The binder, a nanobody, covers a mostly neutral strip of the target: a strand edge of small alanines and threonines, flanked by a loop with exposed backbone and dotted with a few acidic side chains. The target is a fimbrial protein from an unclassified Cetobacterium, and the sequence shown may be only one of its domains. Everything below, structures and binding effects alike, was computed; nothing was measured in an experiment.

Target sequence: MKNKILILAILSSLISFSKDINTSNHDMNITAQVIKPLAITNSGDINFGKVIQGTTATAADNHFLISGEPKQNIKIDINGSNMNSFSKTVTLTHDKLKTKTLDVKLTNVSHDGNDTKLDEDGKFKYKFDASVSPTTLTEPGLYSGILSVKVTFN
Starting nanobody sequence: QVQLQESGGGLVQAGGSLRLSCATSTHTISKYVMAWFRQAPGKEREFVAVLSSSSTTTDYANSVKNRFTISRDNAKNTVYLQMNSLKPEDTAVYYCAARKGRYIYTFPEGFDNWGQGTQVTVSS

Structure prediction before any mutation:
């Protein structure tokens, strides 16, 4: 009788161990970092109005402002060139005589912040003046062009 | 509508210095582009110097670069022209001009407010 009770007790323990080894789990970690989007604003369009041949007009205190995730690494292109290689010249085209051009020079150029990384507030600001100096021979008429700014994550 | 009054003109020997002032009691100049022009006898009014409303941008006629300095004191509502190393060819009536906004021009038609002028005479 004592040997039958001992055999049953051993079998109950083996059954319990069997249930434990039939269980398995493995965790898959899933993470995401949510960040603010890049955005660009500026001081508005530049319209010199009427500029007399042989004189200069300057639009003072222009800027563009990049906003986004604080400390985000960025790359800034201006008119298709990296900002540091940008010629600081915008070519305007005559509206009727498409071979006639007039250059606008960016002067007094500076910036607040680092040109490769947004600051603690998620900002970068590029500041400039813009000057146009038609000669006495510059073809009269309306000239237009664009200053195109592109920012990407880097 | 901005009433501008120039002062500080006079007679000076070549190589000397003068400081012109232009003040207004009618408006605050902090939003204005401020400029100096001059007119010699028998000549047209010519550009001398201009200062942006923020005071961050200046331009000068080539004939006065490195000799003349435009500045402002917004608290005194006054713009200045410091003229150093004066030459006989600097002899003219000097006019203060103003335009509201951020556009700077180097021609008289770009300005809609003018002072009455102050005479500067540089003797050899």
């Amino acid at each position: 009788m004592k040997n039958k009770i001992l055999i049953l007790a051993i079998l109950s323990s083996l059954i319990s161990f069997s249930k434990d080894i039939n269980t398995s789990n493995h965790d898959m970690n899933i993470t995401a970092q949510v960040i603010k989007p890049l955005a660009i604003t500026n001081s508005g369009d530049i319209n010199f109005g009427k500029v007399i041949q042989g004189t200069t007009a300057t639009a003072a205190d222009n800027h563009f402002l990049i906003s986004g995730e604080p400390k985000q690494n960025i790359k800034i292109d201006i008119n298709g060139s990296n900002m540091n290689s940008f010629s600081k010249t915008v070519t305007l085209t005559h509206d009727k005589l498409k071979t006639k051009t007039l250059d606008v020079k960016l002067t007094n150029v500076s910036h607040d912040g680092n040109d490769t990384k947004l600051d603690e507030d998620g900002k970068f600001k590029y500041k400039f003046d813009a000057s146009v100096s038609p000669t006495t021979l510059t073809e009269p008429g309306l000239y237009s062009g664009i200053l195109s700014v592109k920012v990407t994550f880097n | 509508q901005v009433q501008l009054q120039e002062s500080g003109g006079g007679l000076v020997q070549a190589g000397g210095s003068l400081r012109l002032s232009c003040a207004t009691s009618t408006h605050t100049i902090s939003k204005y582009v401020m400029a100096w022009f001059r007119q010699a006898p028998g000549k047209e009014r010519e550009f001398v110097a201009v200062l942006s409303s923020s005071s961050t941008t200046t331009d000068y006629a080539n004939s006065v670069k490195n000799r003349f300095t435009i500045s402002r004191d917004n608290a005194k509502n006054t713009v200045y022209l410091q003229m150093n190393s004066l030459k006989p060819e600097d002899t003219a009536v000097y006019y203060c001009a103003a335009r509201k906004g951020r556009y700077i021009y180097t021609f008289p038609e770009g300005f809609d407010n003018w002072g009455q002028g102050t005479q500067v005479t540089v003797s050899s």

Residues are numbered sequentially along each chain, so the numbers may differ from those of antibody schemes.

In the starting model, the nanobody's CDR3 did most of the work. Binder residues I104 and T106 formed backbone-to-backbone hydrogen bonds with target T58 and T56, and R102 did the same with target A60. The side chain of R102 also bonded to target N62 and to the backbone of target D45. Binder Y103 lay against target N47, F48 and A59, Y105 sat over target A57, and F107 filled a greasy patch made by target V51, I52 and T55. CDR2 added polar contacts: binder S54 and T56 to target D61, and T57 to target D129. This starting design was the first running best, and each trial changed whichever design held that place.

**Trial 1: S54Y + T56Y**

The changes S54Y + T56Y, both in CDR2, gave a far poorer predicted binder, and the running best stayed as it was. Before, the side chains of binder S54 and T56 each hydrogen-bonded to target D61, and the backbone of T56 bonded to target N108. With two tyrosines, the model no longer settled on a trustworthy placement, so no new contacts can be read. Tyrosine keeps a hydroxyl but is much larger, so crowding is a plausible cause. The pair does not show which change mattered more.

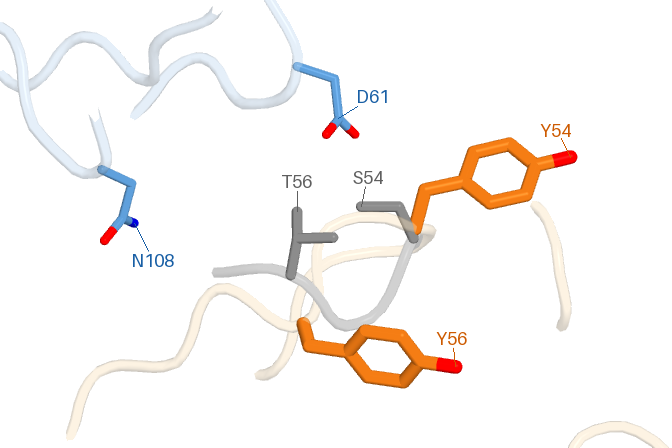
Close-up of S54Y + T56Y near target D61 and N108, with the old side chains gray, the new ones orange and the target's residues blue. Throughout, dashed lines are the polar contacts of just the one model drawn; some don't hold up in repeat predictions, and the text doesn't count them.

**Trial 2: Y103S**

Y103S, a single change in CDR3, was predicted to destabilize the complex by a large margin, and it was not kept. Binder Y103 had rested on target N47, F48 and A59 while its side chain hydrogen-bonded to the backbone of target N47. Serine also carries a hydroxyl, but it is small and has no ring. The binding pose became unreliable, probably because the lost bulk and aromatic surface had been holding this part of the loop in place.

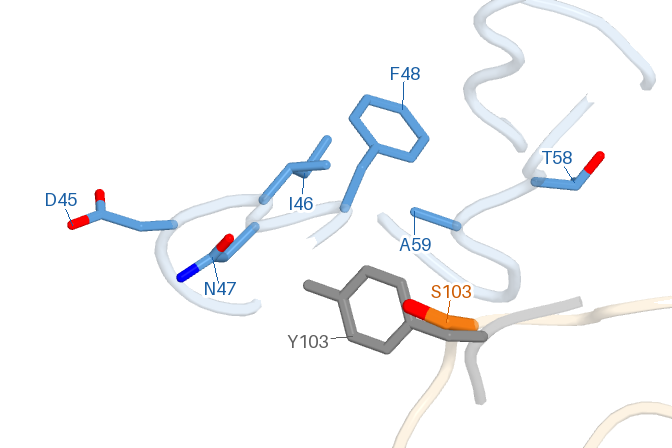
Close-up of Y103S beside target D45, I46, N47, F48, T58 and A59.

**Trial 3: S52G + Y103N**

S52G in CDR2 + Y103N in CDR3 was predicted to bind far worse than the running best, which was still the starting design. Binder S52 had only a marginal contact with target A60, whereas Y103 had its full set of contacts with target N47, F48 and A59. Asparagine is polar but has no aromatic ring, which may explain much of the loss. The variant had no dependable pose, and the share owed to S52G cannot be separated out.

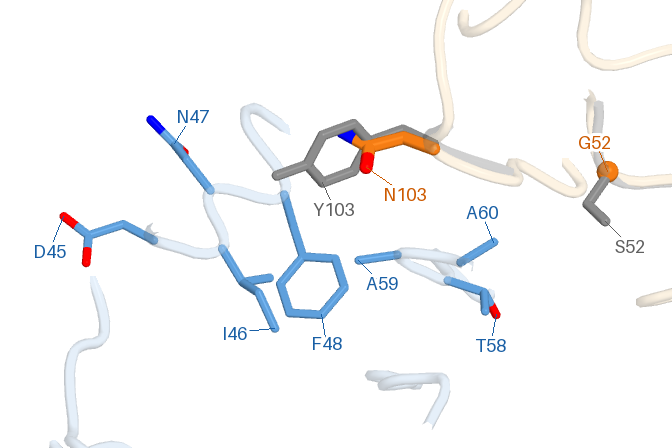
Close-up of S52G + Y103N, laid onto the earlier design's pose, with target D45, I46, N47, F48, T58, A59 and A60.

**Trial 4: I104D**

With I104D in CDR3, the nanobody became a far poorer predicted binder, and the change was dropped. Binder I104 had paired backbone to backbone with target T58 and laid its greasy side chain on the same residue. Aspartate could in principle keep the backbone pairing, but it puts a negative charge where a nonpolar group had been. That mismatch is the likely reason the modelled placement lost its certainty.

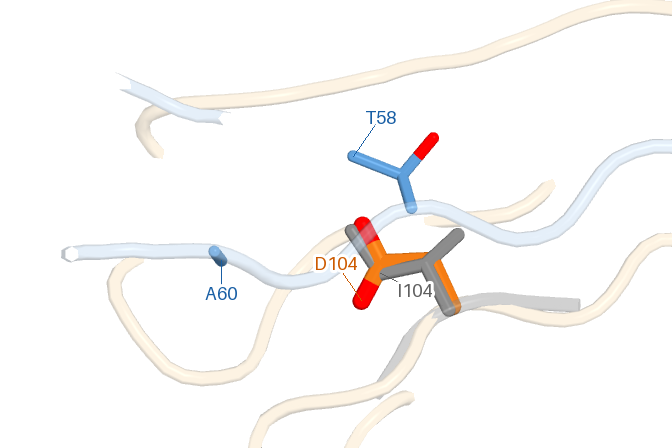
Close-up of I104D next to target T58 and A60.

**Trial 5: S54K + F107L**

S54K in CDR2 + F107L in CDR3 was predicted to destabilize the complex strongly, so neither change was carried forward. Binder S54 had hydrogen-bonded to target D61, and F107 had covered target V51, I52 and T55. Lysine's positive charge might have been expected to suit the acidic D61, yet the combined variant found no dependable pose. Leucine is still greasy but lacks the flat ring of phenylalanine, which may have weakened the hold on that patch. The trial cannot say which change did the harm.

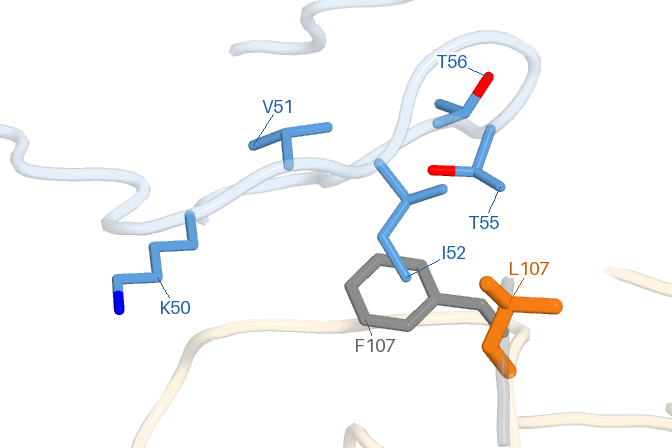
Close-up of F107L near target K50, V51, I52, T55 and T56.

**Trial 6: Y105I**

Y105I, alone in CDR3, was predicted to bind far worse, and the running best held its place. Binder Y105 had covered target A57, and its side chain had hydrogen-bonded to the backbone of target F48. Isoleucine can offer a greasy surface but has neither a ring nor a hydroxyl. Losing the polar contact probably contributed to the collapse of confidence in the pose.

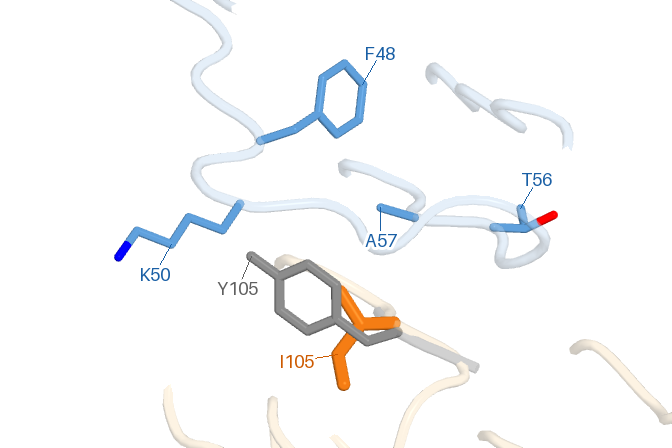
Close-up of Y105I with target F48, K50, T56 and A57.

**Trial 7: Y103Q + E109M**

Y103Q + E109M, both in CDR3, made a far poorer predicted binder and was set aside. Binder Y103 had been a major contact on target N47, F48 and A59, while E109 only grazed target I52. Glutamine is longer than the serine and asparagine tried earlier and can still form hydrogen bonds, but it has no aromatic face. That is the likelier weakness, though E109M was never tested by itself. Again, no clear binding pose emerged.

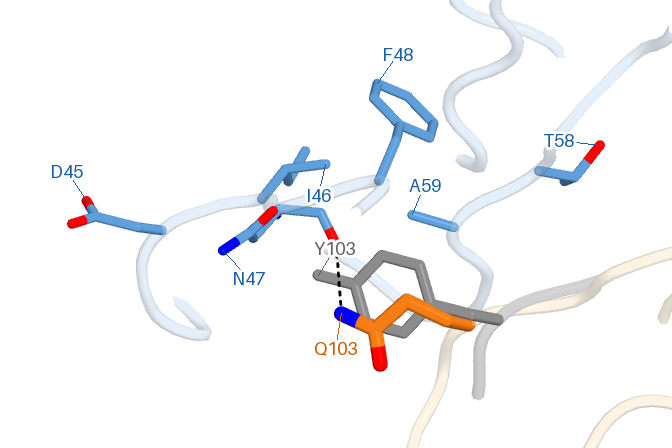
Close-up of Y103Q around target D45, I46, N47, F48, T58 and A59.

**Trial 8: T57R + R102W**

T57R in CDR2 + R102W in CDR3 was predicted to destabilize the complex by a wide margin, and both changes were discarded. Binder T57 had hydrogen-bonded to target D129 and rested against it. Binder R102 had reached target N62 and the backbone of target D45 with its side chain, besides pairing its backbone with target A60. Tryptophan is bulky and has far less hydrogen-bonding capacity than arginine, a probable handicap here. The model gave no firm placement, and the effect of T57R remains unknown.

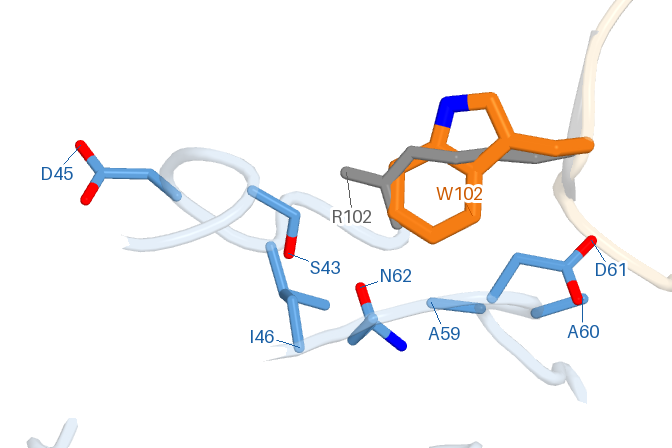
Close-up of R102W, laid onto the earlier design's pose, with target S43, D45, I46, A59, A60, D61 and N62.

**Trial 9: Y103L**

Y103L, a lone change, was a plainly poorer predicted binder, though the drop was smaller than in the trials before it. It was not kept. Leucine could still offer target F48 and A59 a nonpolar surface, which may be why it cost less than serine did as a single change. It cannot replace the ring of binder Y103 or its hydrogen bond to the backbone of target N47, and the modelled pose was still not reliable.

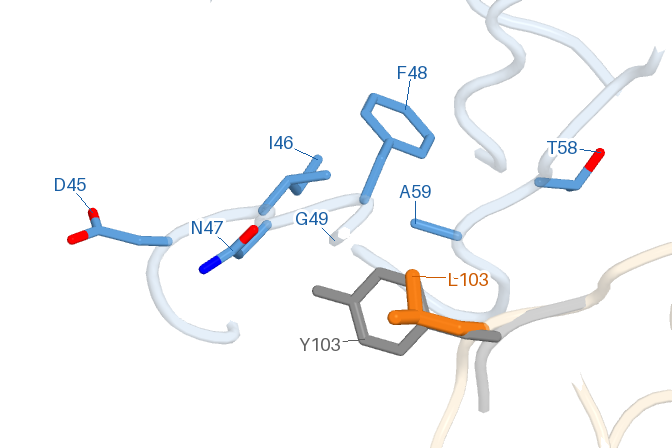
Close-up of Y103L beside target D45, I46, N47, F48, G49, T58 and A59.

**Trial 10: S54G + Y103R**

S54G in CDR2 + Y103R in CDR3 was predicted to bind far worse, leaving the starting design as the running best. Glycine has no side chain with which to keep the hydrogen bond from binder S54 to target D61. Arginine is large and polar, but it puts a charge where the tyrosine ring had lain on target N47, F48 and A59. Either loss could have contributed to the uncertain pose, and the pair does not divide the blame.

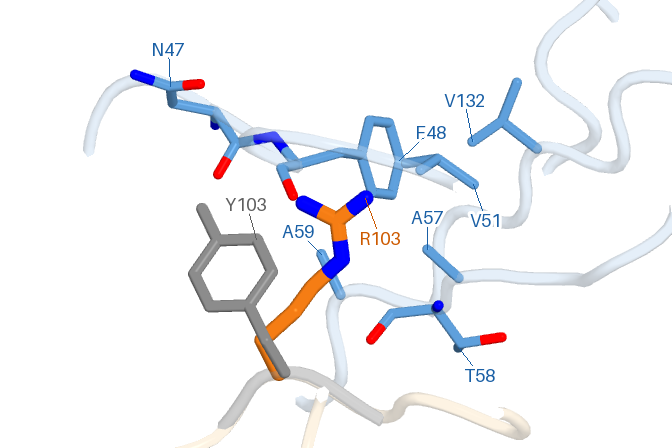
Close-up of Y103R, laid onto the earlier design's pose, with target N47, F48, V51, A57, T58, A59 and V132.

**Trial 11: S52W + I104L**

S52W in CDR2 + I104L in CDR3 was a far better predicted binder, and the pair became the new running best. Binder W52 now lay on target A60 and hydrogen-bonded to target D61, where S52 had made only slight contact. Binder L104 kept both the backbone pairing and the side-chain contact with target T58. Not everything improved: binder T56 lost its bond to target D61, and R102 lost its bond to the backbone of target D45. The added aromatic surface of W52 may have helped, but the two changes came together and neither can claim the gain.

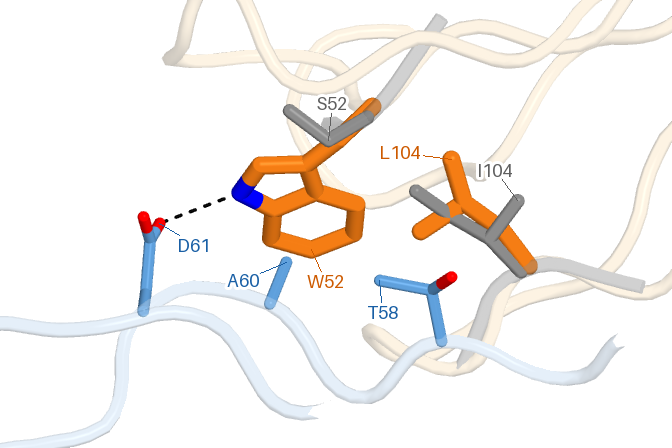
Close-up of S52W + I104L near target T58, A60 and D61.

**Trial 12: R102W + L104M**

R102W + L104M, made on the new running best, was predicted to destabilize the complex severely and was rejected. In that design, binder R102 bonded to target N62 and lay against target A60, with hydrogen bonds to A60 from both its backbone and its side chain. L104 paired with target T58. Methionine is nonpolar like leucine, so the loss of arginine's polar reach is the more likely problem, but the pair leaves this open. The pose could not be trusted.

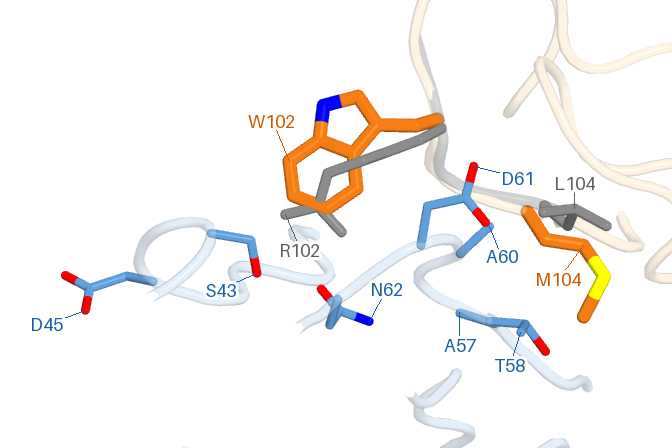
Close-up of R102W + L104M, laid onto the earlier design's pose, with target S43, D45, A57, T58, A60, D61 and N62.

**Trial 13: R102I + Y105F**

R102I + Y105F, both in CDR3, gave a far poorer predicted binder, and the running best from trial 11 stood. Isoleucine cannot make the side-chain hydrogen bonds that binder R102 made to target N62 and A60. Phenylalanine keeps the ring of Y105 but not the hydroxyl, and so not the bond to the backbone of target F48. Both changes removed polar groups, a likely reason for the missing firm pose, but their separate costs are unknown.

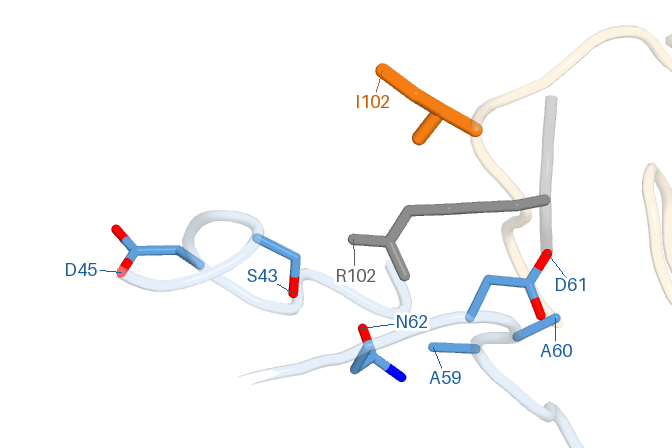
Close-up of R102I, laid onto the earlier design's pose, with target S43, D45, A59, A60, D61 and N62.

**Trial 14: F111Y**

F111Y, near the end of CDR3, was predicted to bind better, and it joined S52W and I104L in the running best. Neither the old phenylalanine nor the new tyrosine held a steady contact with the target. The contacts therefore do not explain the gain. An effect within the nanobody itself is possible, but nothing here shows one.

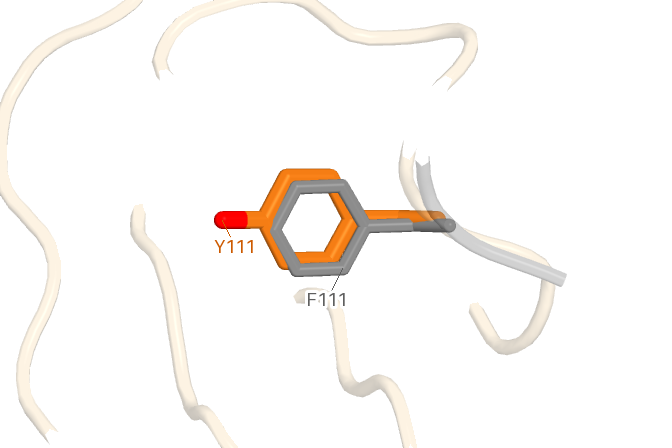
Close-up of F111Y, with no target residue close enough to be drawn.

**Trial 15: W52S + R99S**

W52S in CDR2 + R99S in CDR3 was predicted to stabilize the complex further, and the result became the running best. W52S restored the original serine, while I104L and F111Y stayed. Binder S52 again only brushed target A60 and D61, giving up the tryptophan's contacts. In exchange, binder S54 and T56 hydrogen-bonded to target D61, and R102 regained its bond to the backbone of target D45. The smaller serine may leave room for those polar contacts. R99 had no steady target contact before or after its change, so its part in the gain is unclear.

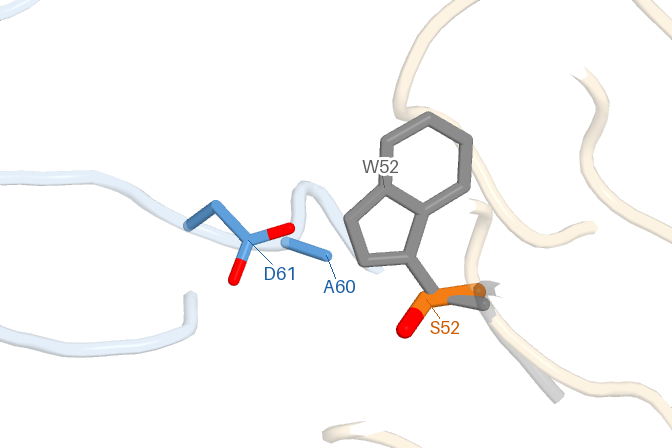
Close-up of W52S beside target A60 and D61.

**Trial 16: Y103K + F107L**

Y103K + F107L, both in CDR3, was predicted to bind far worse than the running best, and neither change was adopted. Lysine replaced the aromatic ring that binder Y103 had laid on target N47, F48 and A59 with a flexible, charged chain. Leucine took the place of F107 over target V51, I52 and T55. Losing two aromatic rings at once probably hurt, though the pair does not weigh one against the other. No reliable pose remained.

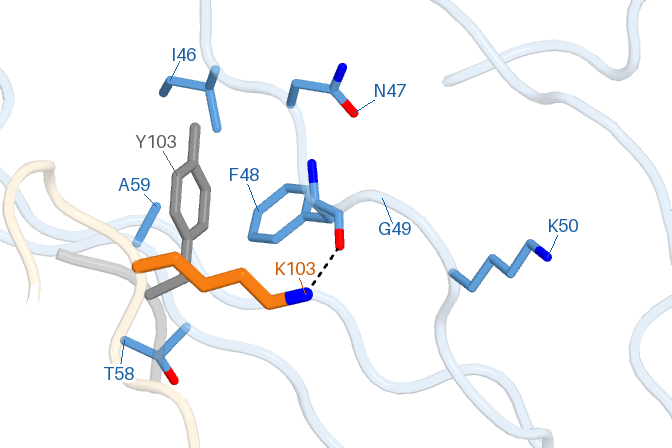
Close-up of Y103K near target I46, N47, F48, G49, K50, T58 and A59.

**Trial 17: R102L**

R102L, tried alone, was a far poorer predicted binder, and the running best was unchanged. Here the remaining contact could be read: the backbone pairing between binder residue 102 and target A60 survived. The side-chain hydrogen bonds to target N62 and to the backbone of target D45 were gone. Leucine has no polar group to make them, which suggests that the arginine side chain matters beyond the backbone pairing.

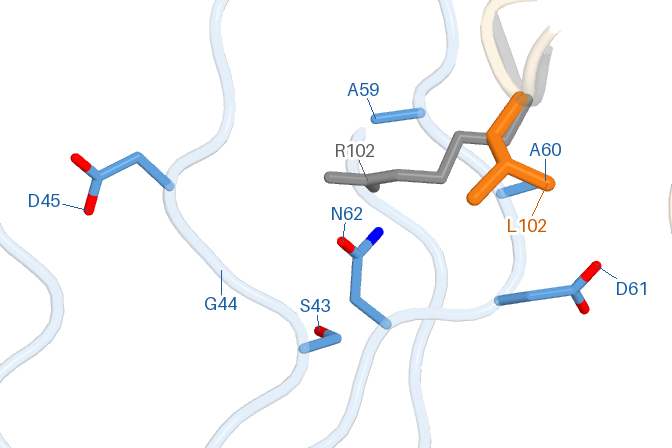
Close-up of R102L with target S43, G44, D45, A59, A60, D61 and N62.

**The final design**

The best design overall was the one from trial 15. It differs from the start by R99S, I104L and F111Y, and it is a far better predicted binder than the starting nanobody.

Final nanobody sequence: QVQLQESGGGLVQAGGSLRLSCATSTHTISKYVMAWFRQAPGKEREFVAVLSSSSTTTDYANSVKNRFTISRDNAKNTVYLQMNSLKPEDTAVYYCAASKGRYLYTFPEGYDNWGQGTQVTVSS

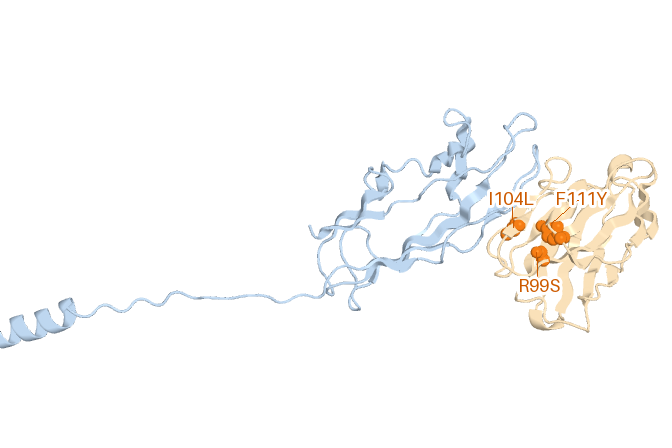
The whole final complex, with the target pale blue, the binder pale orange and the side chains that differ from the start shown as orange spheres.

**What this target wants from a binder**

The predictions favor a CDR3 that pairs with the target's strand edge through its backbone while its side chains alternate between polar reach and aromatic cover. At binder position 102, they favor arginine, which bonds to target N62 and the backbone of target D45. Leucine alone failed there, and tryptophan and isoleucine failed in pairs.

Position 103 favors tyrosine over target N47, F48 and A59. Serine and leucine were worse alone, leucine less so, and asparagine, glutamine, arginine and lysine were worse in combination. Position 105 favors tyrosine too: isoleucine failed alone, and phenylalanine failed alongside R102I. Position 107 seems to want phenylalanine on target V51, I52 and T55, although leucine was only tried with other changes.

Position 104, facing target T58, calls for a nonpolar side chain and not an acidic one. Leucine is in the best design, but its own contribution was never isolated.

In CDR2, small hydroxyl-bearing residues at 54 and 56 suit target D61, and threonine at 57 suits target D129. Replacements there were always tested in pairs, so this advice is tentative. At position 52, both tryptophan and serine appeared in improved designs, so the choice seems to depend on its surroundings. The gains that came with F111Y and R99S are a reminder that changes away from the target can accompany better predictions without any contact to explain them.